Side-chain requirements of a minibinder against a DUF86 domain-containing protein

The target is a DUF86 domain-containing protein from Desulfovibrionaceae: MNKTDLGIFKLLDDMRISSERILATLEGQTRESFLDSEASWAAQDIIARRLSIIGEAAASLSRKYPDFCEKHPEIPFRVIIGMRNILVHDYGAIDWMLVWNTIQQDIPPLFAHVCSLMQLLDAD

The starting design is a helical minibinder of 93 residues: SEDLADQVAWYAQMAIQQTRNIIAEFPEKKAELDEIKKQLQELAKILPESDNLEEIKKALKKYNKKIQEAEGDPDKQIKLLKELIAILRKLSQ

Computed backbone of the complex, before any changes:
Amino acid sequence: MNKTDLGIFKLLDDMRISSERILATLEGQTRESFLDSEASWAAQDIIARRLSIIGEAAASLSRKYPDFCEKHPEIPFRVIIGMRNILVHDYGAIDWMLVWNTIQQDIPPLFAHVCSLMQLLDAD
Amino acid sequence: SEDLADQVAWYAQMAIQQTRNIIAEFPEKKAELDEIKKQLQELAKILPESDNLEEIKKALKKYNKKIQEAEGDPDKQIKLLKELIAILRKLSQ
Repeated sequence: MNKTDLGIFKLLDDMRISSERILATLEGQTRESFLDSEASWAAQDIIARRLSIIGEAAASLSRKYPDFCEKHPEIPFRVIIGMRNILVHDYGAIDWMLVWNTIQQDIPPLFAHVCSLMQLLDAD
Repeated sequence: SEDLADQVAWYAQMAIQQTRNIIAEFPEKKAELDEIKKQLQELAKILPESDNLEEIKKALKKYNKKIQEAEGDPDKQIKLLKELIAILRKLSQ
């Protein structure tokens, strides 16, 4: 694997690991349980941190490897970066229902796409 | 700013996501909501490049919250989505 592909692979792996930890953290959780901040503040904190790591990796990919990002629109880099910007800047005003929806609808396909791209890079 | 454009992209995706959720809960509304989803997807491509990013962000935040608060009432959710589309088209000109 050349140096460029290795740099991309490592950033994708950061996204993969954090996606996996998000899914593990919420295993067995309901929407109602997760939204109850008094009961679930620790899970909310873990989720916000992991989504921020995903967003940081997406921002790094966009900055360092823009041609890769353009080639792979199956990953919505701008949306992911925007999510991180909200989480970091407006943490106290986070809409946890929108975060829950993001996890249910968007994290599983992101995980699948990231894994697929990592396999392609590793096959070289 | 680039940060504001990225935030607009995220909130626009949330409106699309809420439309998918309404379809899943109320499949009898699918034909109308598929048209709404298509219009939101088309808008999402141009909104981050618009001049009125702060007002677009405010409208998206406001309406995403209103649509969630109308959970269980798909006619009201559809009305709010149509209002949002009209506002976004005006702001993106």

The site on the target is mostly helical. V79, M83, I86 and L98 form a hydrophobic patch, flanked by the charged R78 and by the polar N101, T102, Q105 and D106. The binder lays helix 1 across this surface, with W10 on the patch and Q17 among the polar residues. Its helix 2 meets target R78, while helix 3 and an adjoining loop reach target M97 and R31. All structures here, and all verdicts on binding, are computed rather than measured.

Round 1 combines A9G and R20W in helix 1 with the loop mutation E71D, and the result is a far poorer predicted binder than the start. Originally, A9 rests against target R78 and V79, R20 grazes target Q105, and E71 forms a salt bridge with target R31. The mutant cannot be placed reliably on the target. Glycine may weaken the helix and aspartate may shorten the reach of the charge, but the effects cannot be separated.

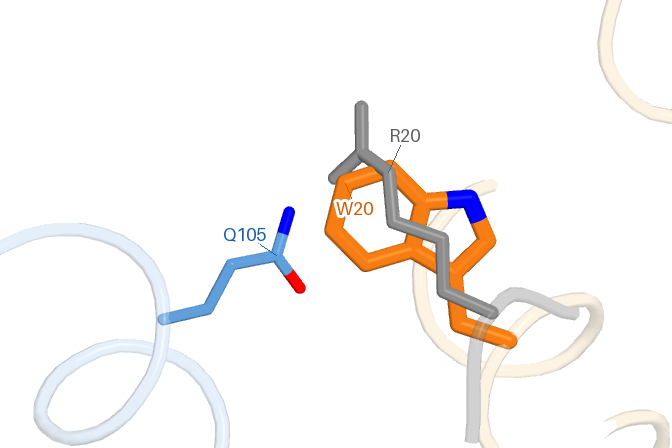
R20W beside target Q105, with the old side chain in gray, the new one in orange and the target in blue. In every panel, a dashed line is a polar contact in that particular model; the text counts only contacts that most of the models share.

In round 2, Y11M and N21Y, both in helix 1, send computed binding sharply down. Y11 had leaned on target I86, and N21 had hydrogen-bonded to target Q105. No dependable model of the new complex emerges, so either the loss of an aromatic ring or the added bulk at a polar contact could be responsible.

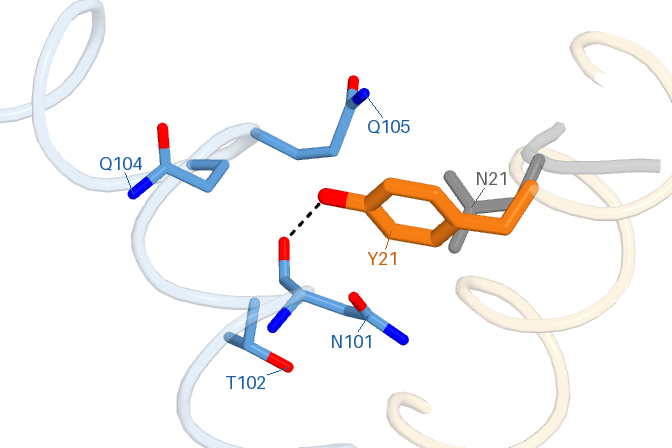
N21Y with target N101, T102, Q104 and Q105.

Round 3 pairs Y11L with K57R in helix 3 and scores far below the start. K57 only brushes target D90, and arginine preserves its charge. Suspicion therefore falls on leucine as a substitute for the broad ring against target I86, although the mutant's position is too uncertain to confirm this.

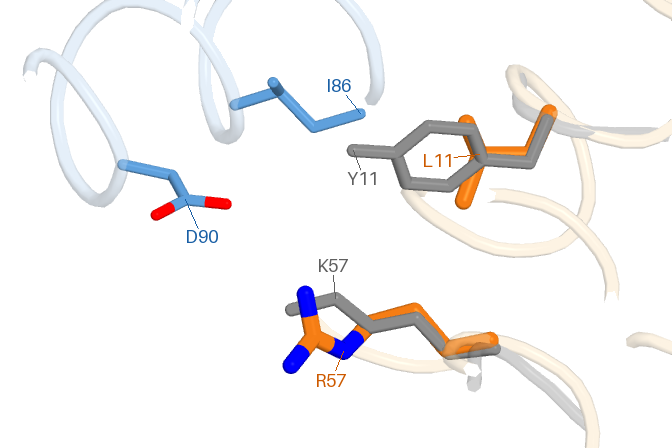
Y11L and K57R with target I86 and D90.

Round 4 makes Q17L alone, which is predicted to destabilize the complex greatly. The glutamine lies against target N101 and Q105 and hydrogen-bonds to D106 and the backbone of T102. Leucine has no side-chain donor or acceptor, which probably explains why no convincing binding mode remains.

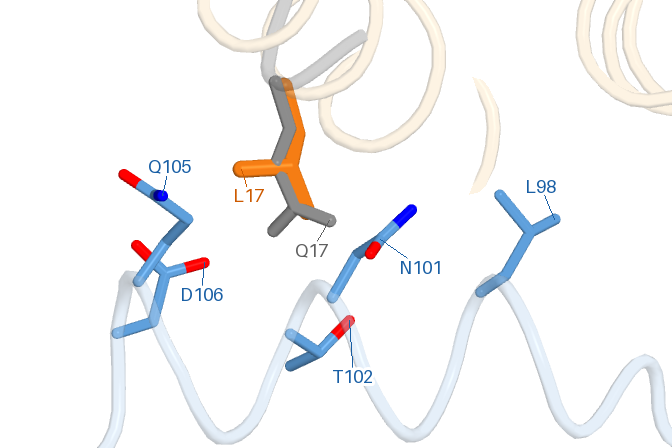
Q17L among target N101, T102, Q105 and D106.

In round 5, P48D in helix 2 is expected to reduce affinity severely. The proline sits against target R78. An acidic replacement might seem a natural partner for arginine, but the mutant has no well-defined placement from which to read a cause. The starting design remains the best so far.

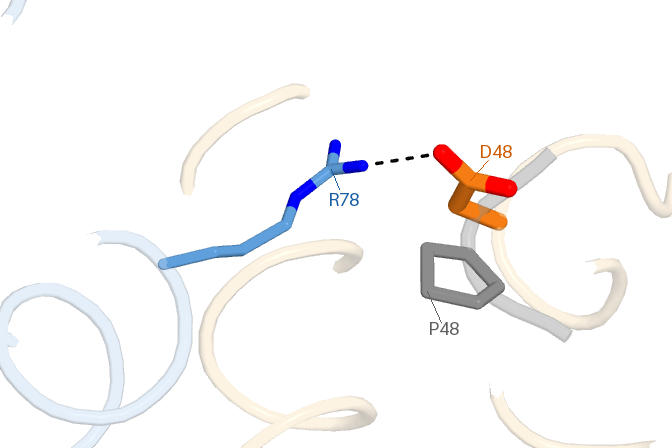
P48D beside target R78.

Round 6 introduces D6N in helix 1, giving a better predicted binder that becomes the best design so far. Asparagine gives up the salt bridge to target R78 but still touches R78 and I81, and binder D3 gains a hydrogen bond to target N85. Since binder E2 and E49 already pair with R78, a neutral residue of the same size may ease the crowding of negative charge.

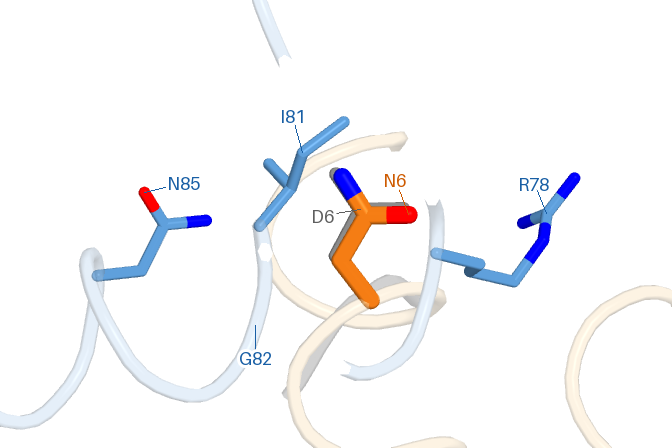
D6N with target R78, I81, G82 and N85.

Round 7 applies N6Q and P48L to this design, and computed binding goes far down. Both replaced residues contact target R78, and N6 also meets target I81. The larger side chains may not fit around the arginine, but without a trustworthy structure neither can be singled out.

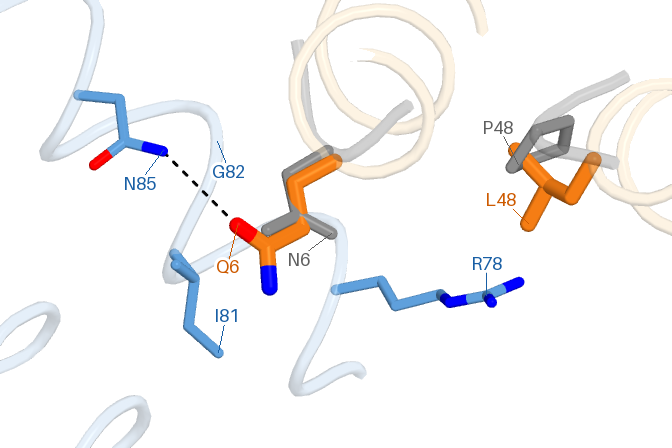
N6Q and P48L with target R78, I81, G82 and N85.

Round 8 returns to P48D, now alongside N6, and scores far below the best design so far. The aspartate forms a salt bridge with target R78, and binder Q68 gains contact with target L98, but binder E49 loses its own bridge to R78. The new carboxylate appears to compete with its neighbour, so one ion pair merely replaces another.

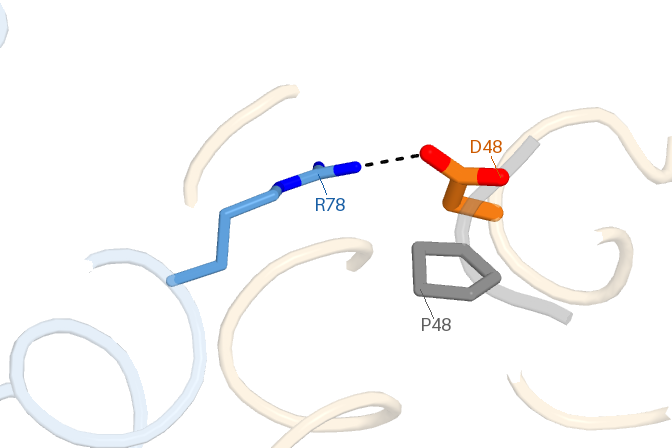
P48D and the side chain of target R78.

In round 9, Q13R, Q17H and Q68K together are expected to enhance affinity, and all are carried forward. R13 keeps the contact with target V79, adds P76, and turns a hydrogen bond with D106 into a salt bridge. H17 hydrogen-bonds to target Q105 and D106, preserving a polar role that leucine cannot fill. In helix 3, K68 stays against target M97 and adds a salt bridge to D95. Binder W10 also gains a hydrogen bond to target T102. Matching the target's acidic residues with positive charge plausibly helps, though no single mutation can be credited.

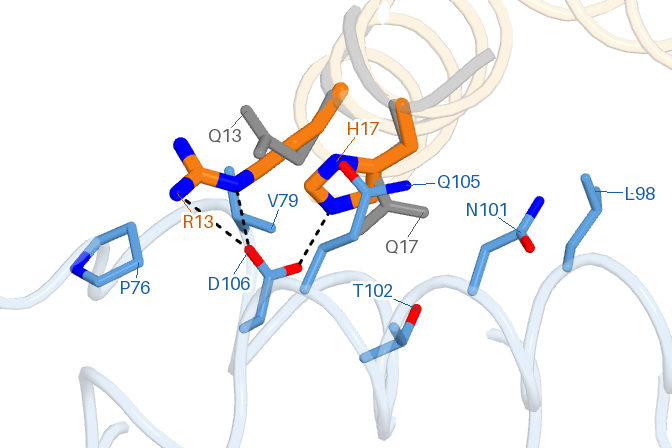
Q17H and Q13R with target P76, V79, N101, T102, Q105 and D106.

Round 10 places P48D in this new background and yields a poorer predicted binder. D48 again pairs with target R78 at the expense of binder E49, and binder N6 also loses its packing against the arginine. The repeated exchange supports the idea of competition for R78.

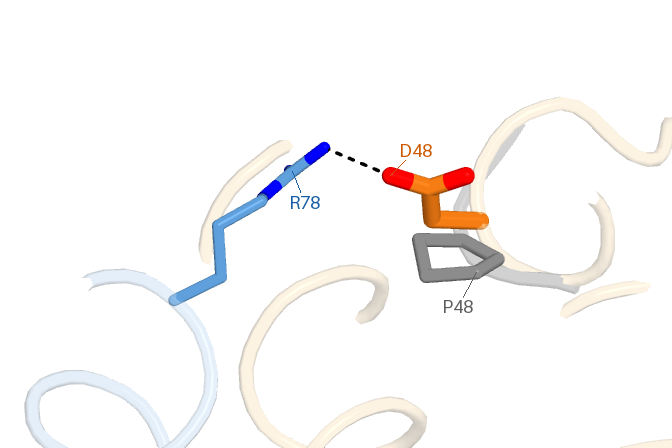
P48D next to target R78.

Round 11 brings Q7E in helix 1 and K37E in helix 2, which are predicted to stabilize the complex and are both kept. E7 lies against target N85 and I86 just as glutamine did, and position 37 has no lasting target contact before or after. Binder H17 gains contact with target T102 but loses a hydrogen bond to Q105, while binder R13 loses packing against target P76 and D106. These shifts do not explain the gain.

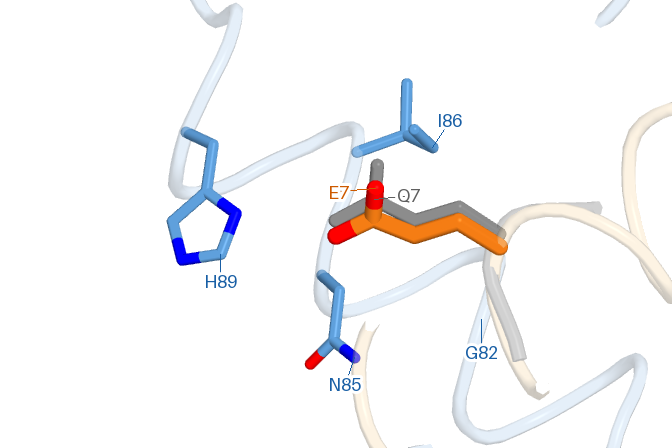
Q7E with target G82, N85, I86 and H89.

With E7Y, K68Y and E71D in round 12, computed binding drops steeply. Y7 retains the contacts with target N85 and I86. Y68 still touches target M97 but cannot form the salt bridge to D95, and the shorter D71 scarcely reaches target R31. Binder N6 also loses a hydrogen bond that it had acquired with target R78. The broken ion pairs are a likely cause, although their individual costs are unknown.

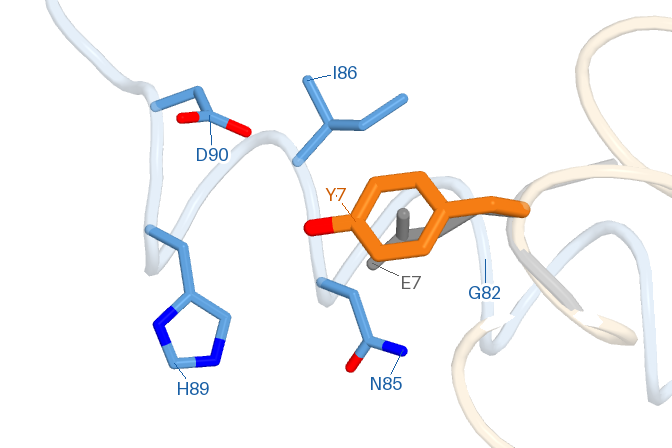
E7Y with target G82, N85, I86, H89 and D90.

Round 13, with A9D and Y11H, scores far below the best design so far, and no credible docked structure results. Aspartate puts a charge where a methyl group met target R78 and V79, while histidine offers target I86 a smaller, more polar ring. Either could disturb packing on the hydrophobic patch.

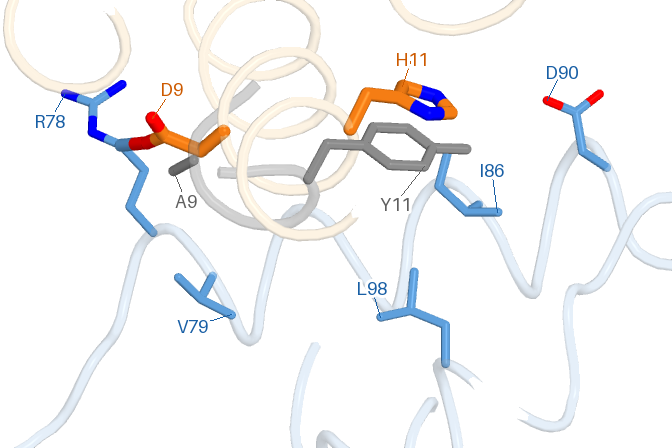
A9D and Y11H with target R78, V79, I86, D90 and L98.

In round 14, A5K and A9I in helix 1 are expected to reduce affinity greatly. A5 only skims target R78, whereas A9 fits against R78 and V79. The mutant's binding mode is unresolved, but lysine could repel the arginine, and branched isoleucine could be too large for the space that alanine occupies.

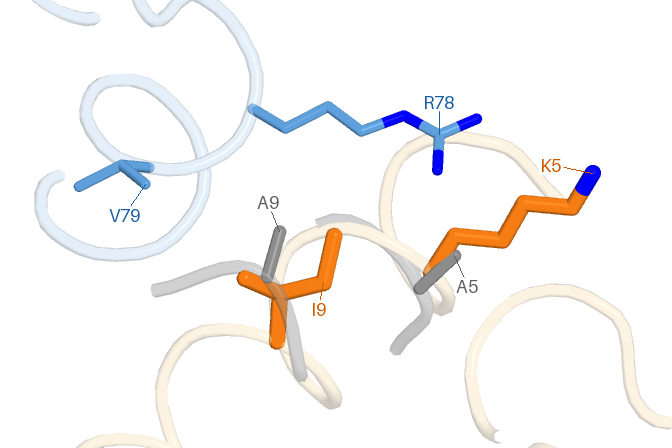
A9I and A5K with target R78 and V79.

Round 15 makes the single helix 1 mutation M14S, and computed binding goes up, making this the best design so far. Serine still touches target L98, as methionine did. Binder Y11 and N64 now reach L98 as well, and W10 extends to target V99. The long methionine may have kept its neighbours off the hydrophobic patch, so that a smaller residue improves packing despite being more polar.

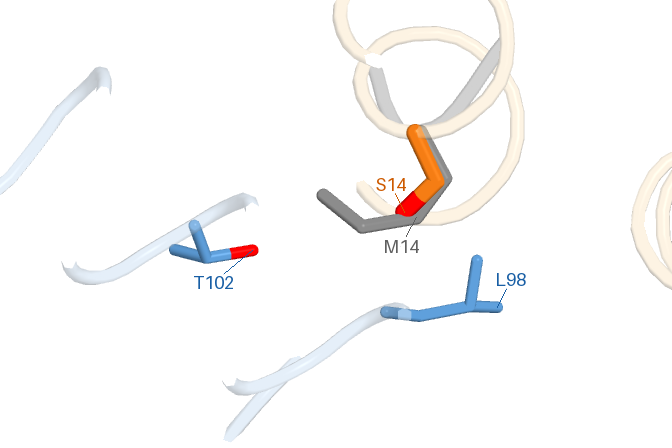
M14S with target L98 and T102.

Round 16 combines Y11V with R20H and is predicted to destabilize the complex markedly. Valine hardly reaches target I86 and L98, both of which tyrosine covered. Contacts from binder Q18, N64 and K68 to target M97, L98 and D95, respectively, also fall away. H20 stays against target Q105 and adds a hydrogen bond, so the missing tyrosine is the likelier cause.

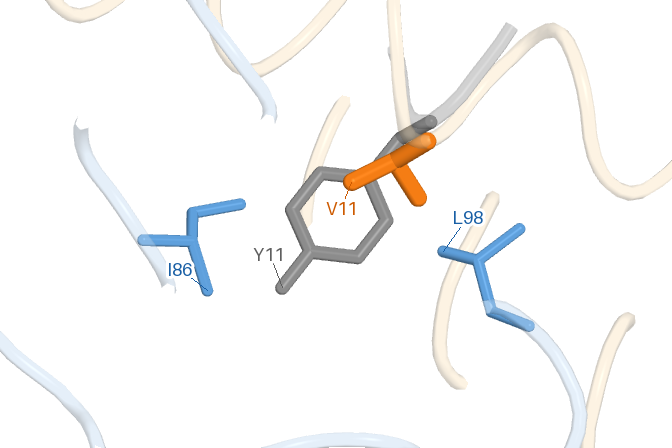
Y11V with target I86 and L98.

In round 17, E7Q and N64F leave computed binding essentially unchanged, and neither is adopted. Q7 keeps target I86 but loses N85, while F64 in helix 3 meets target L98 as asparagine did. Binder W10, Q18 and K68 lose packing against target G82, M97 and D95, respectively. The mutations may each be neutral, or their effects may cancel.

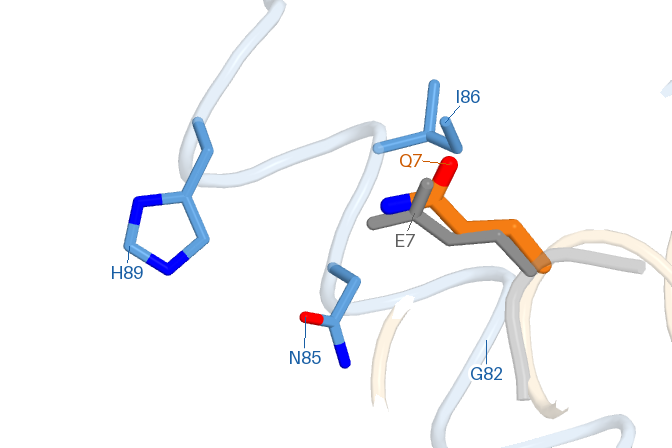
E7Q with target G82, N85, I86 and H89.

Round 18 makes K68R, which scores about level with the best design so far, so lysine stays. Arginine reproduces both the packing against target D95 and M97 and the salt bridge to D95, suggesting that either long, positive side chain serves here.

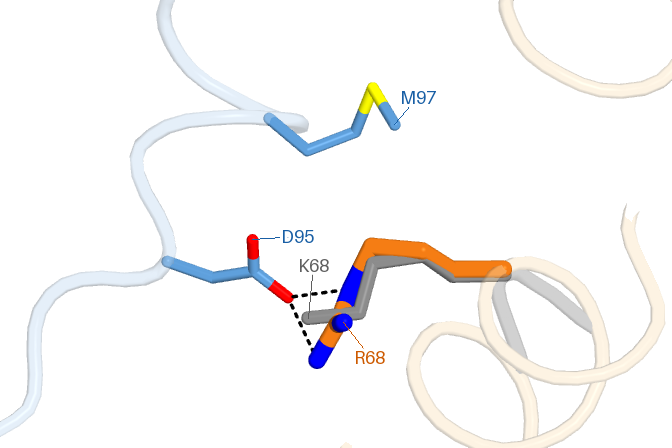
K68R with target D95 and M97.

The best design overall carries D6N, Q7E, Q13R, M14S, Q17H, K37E and Q68K. It is a far better predicted binder than the start, and its interface is modelled with confidence.

Its sequence is: SEDLANEVAWYARSAIHQTRNIIAEFPEKKAELDEIEKQLQELAKILPESDNLEEIKKALKKYNKKIKEAEGDPDKQIKLLKELIAILRKLSQ

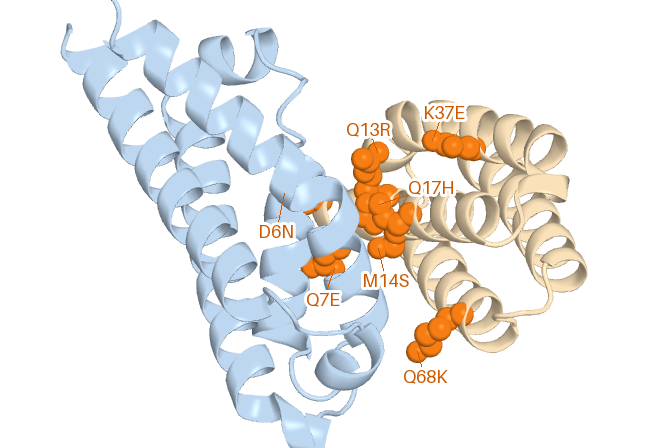
The final complex, with the target in pale blue, the binder in pale orange and the side chains that differ from the start as orange spheres.

For this target, the predictions favor a helix that presents aromatic residues to the hydrophobic patch, with small residues beside them. Binder W10 spans the patch from target V79 to V99, although it was never varied. Y11 covers target I86 and L98, A9 fits against target R78 and V79, and serine is preferred to methionine at position 14. Every replacement of A9 or Y11 accompanies a large predicted loss, always together with other mutations, so keeping both is prudent.

Around this centre, the predictions favor well-placed polar groups. Binder position 17 suits a hydrogen-bonding residue, histidine or glutamine, facing target Q105 and D106. The best design also offers R13 to target D106, E71 to target R31, and K68 to target D95, where arginine does about as well. At target R78, the preferred arrangement is a neutral N6 and a retained P48, with E2 and E49 supplying the salt bridges. The clearest choices to avoid are leucine at position 17 and aspartate at position 48, where even a new salt bridge comes with lower computed binding.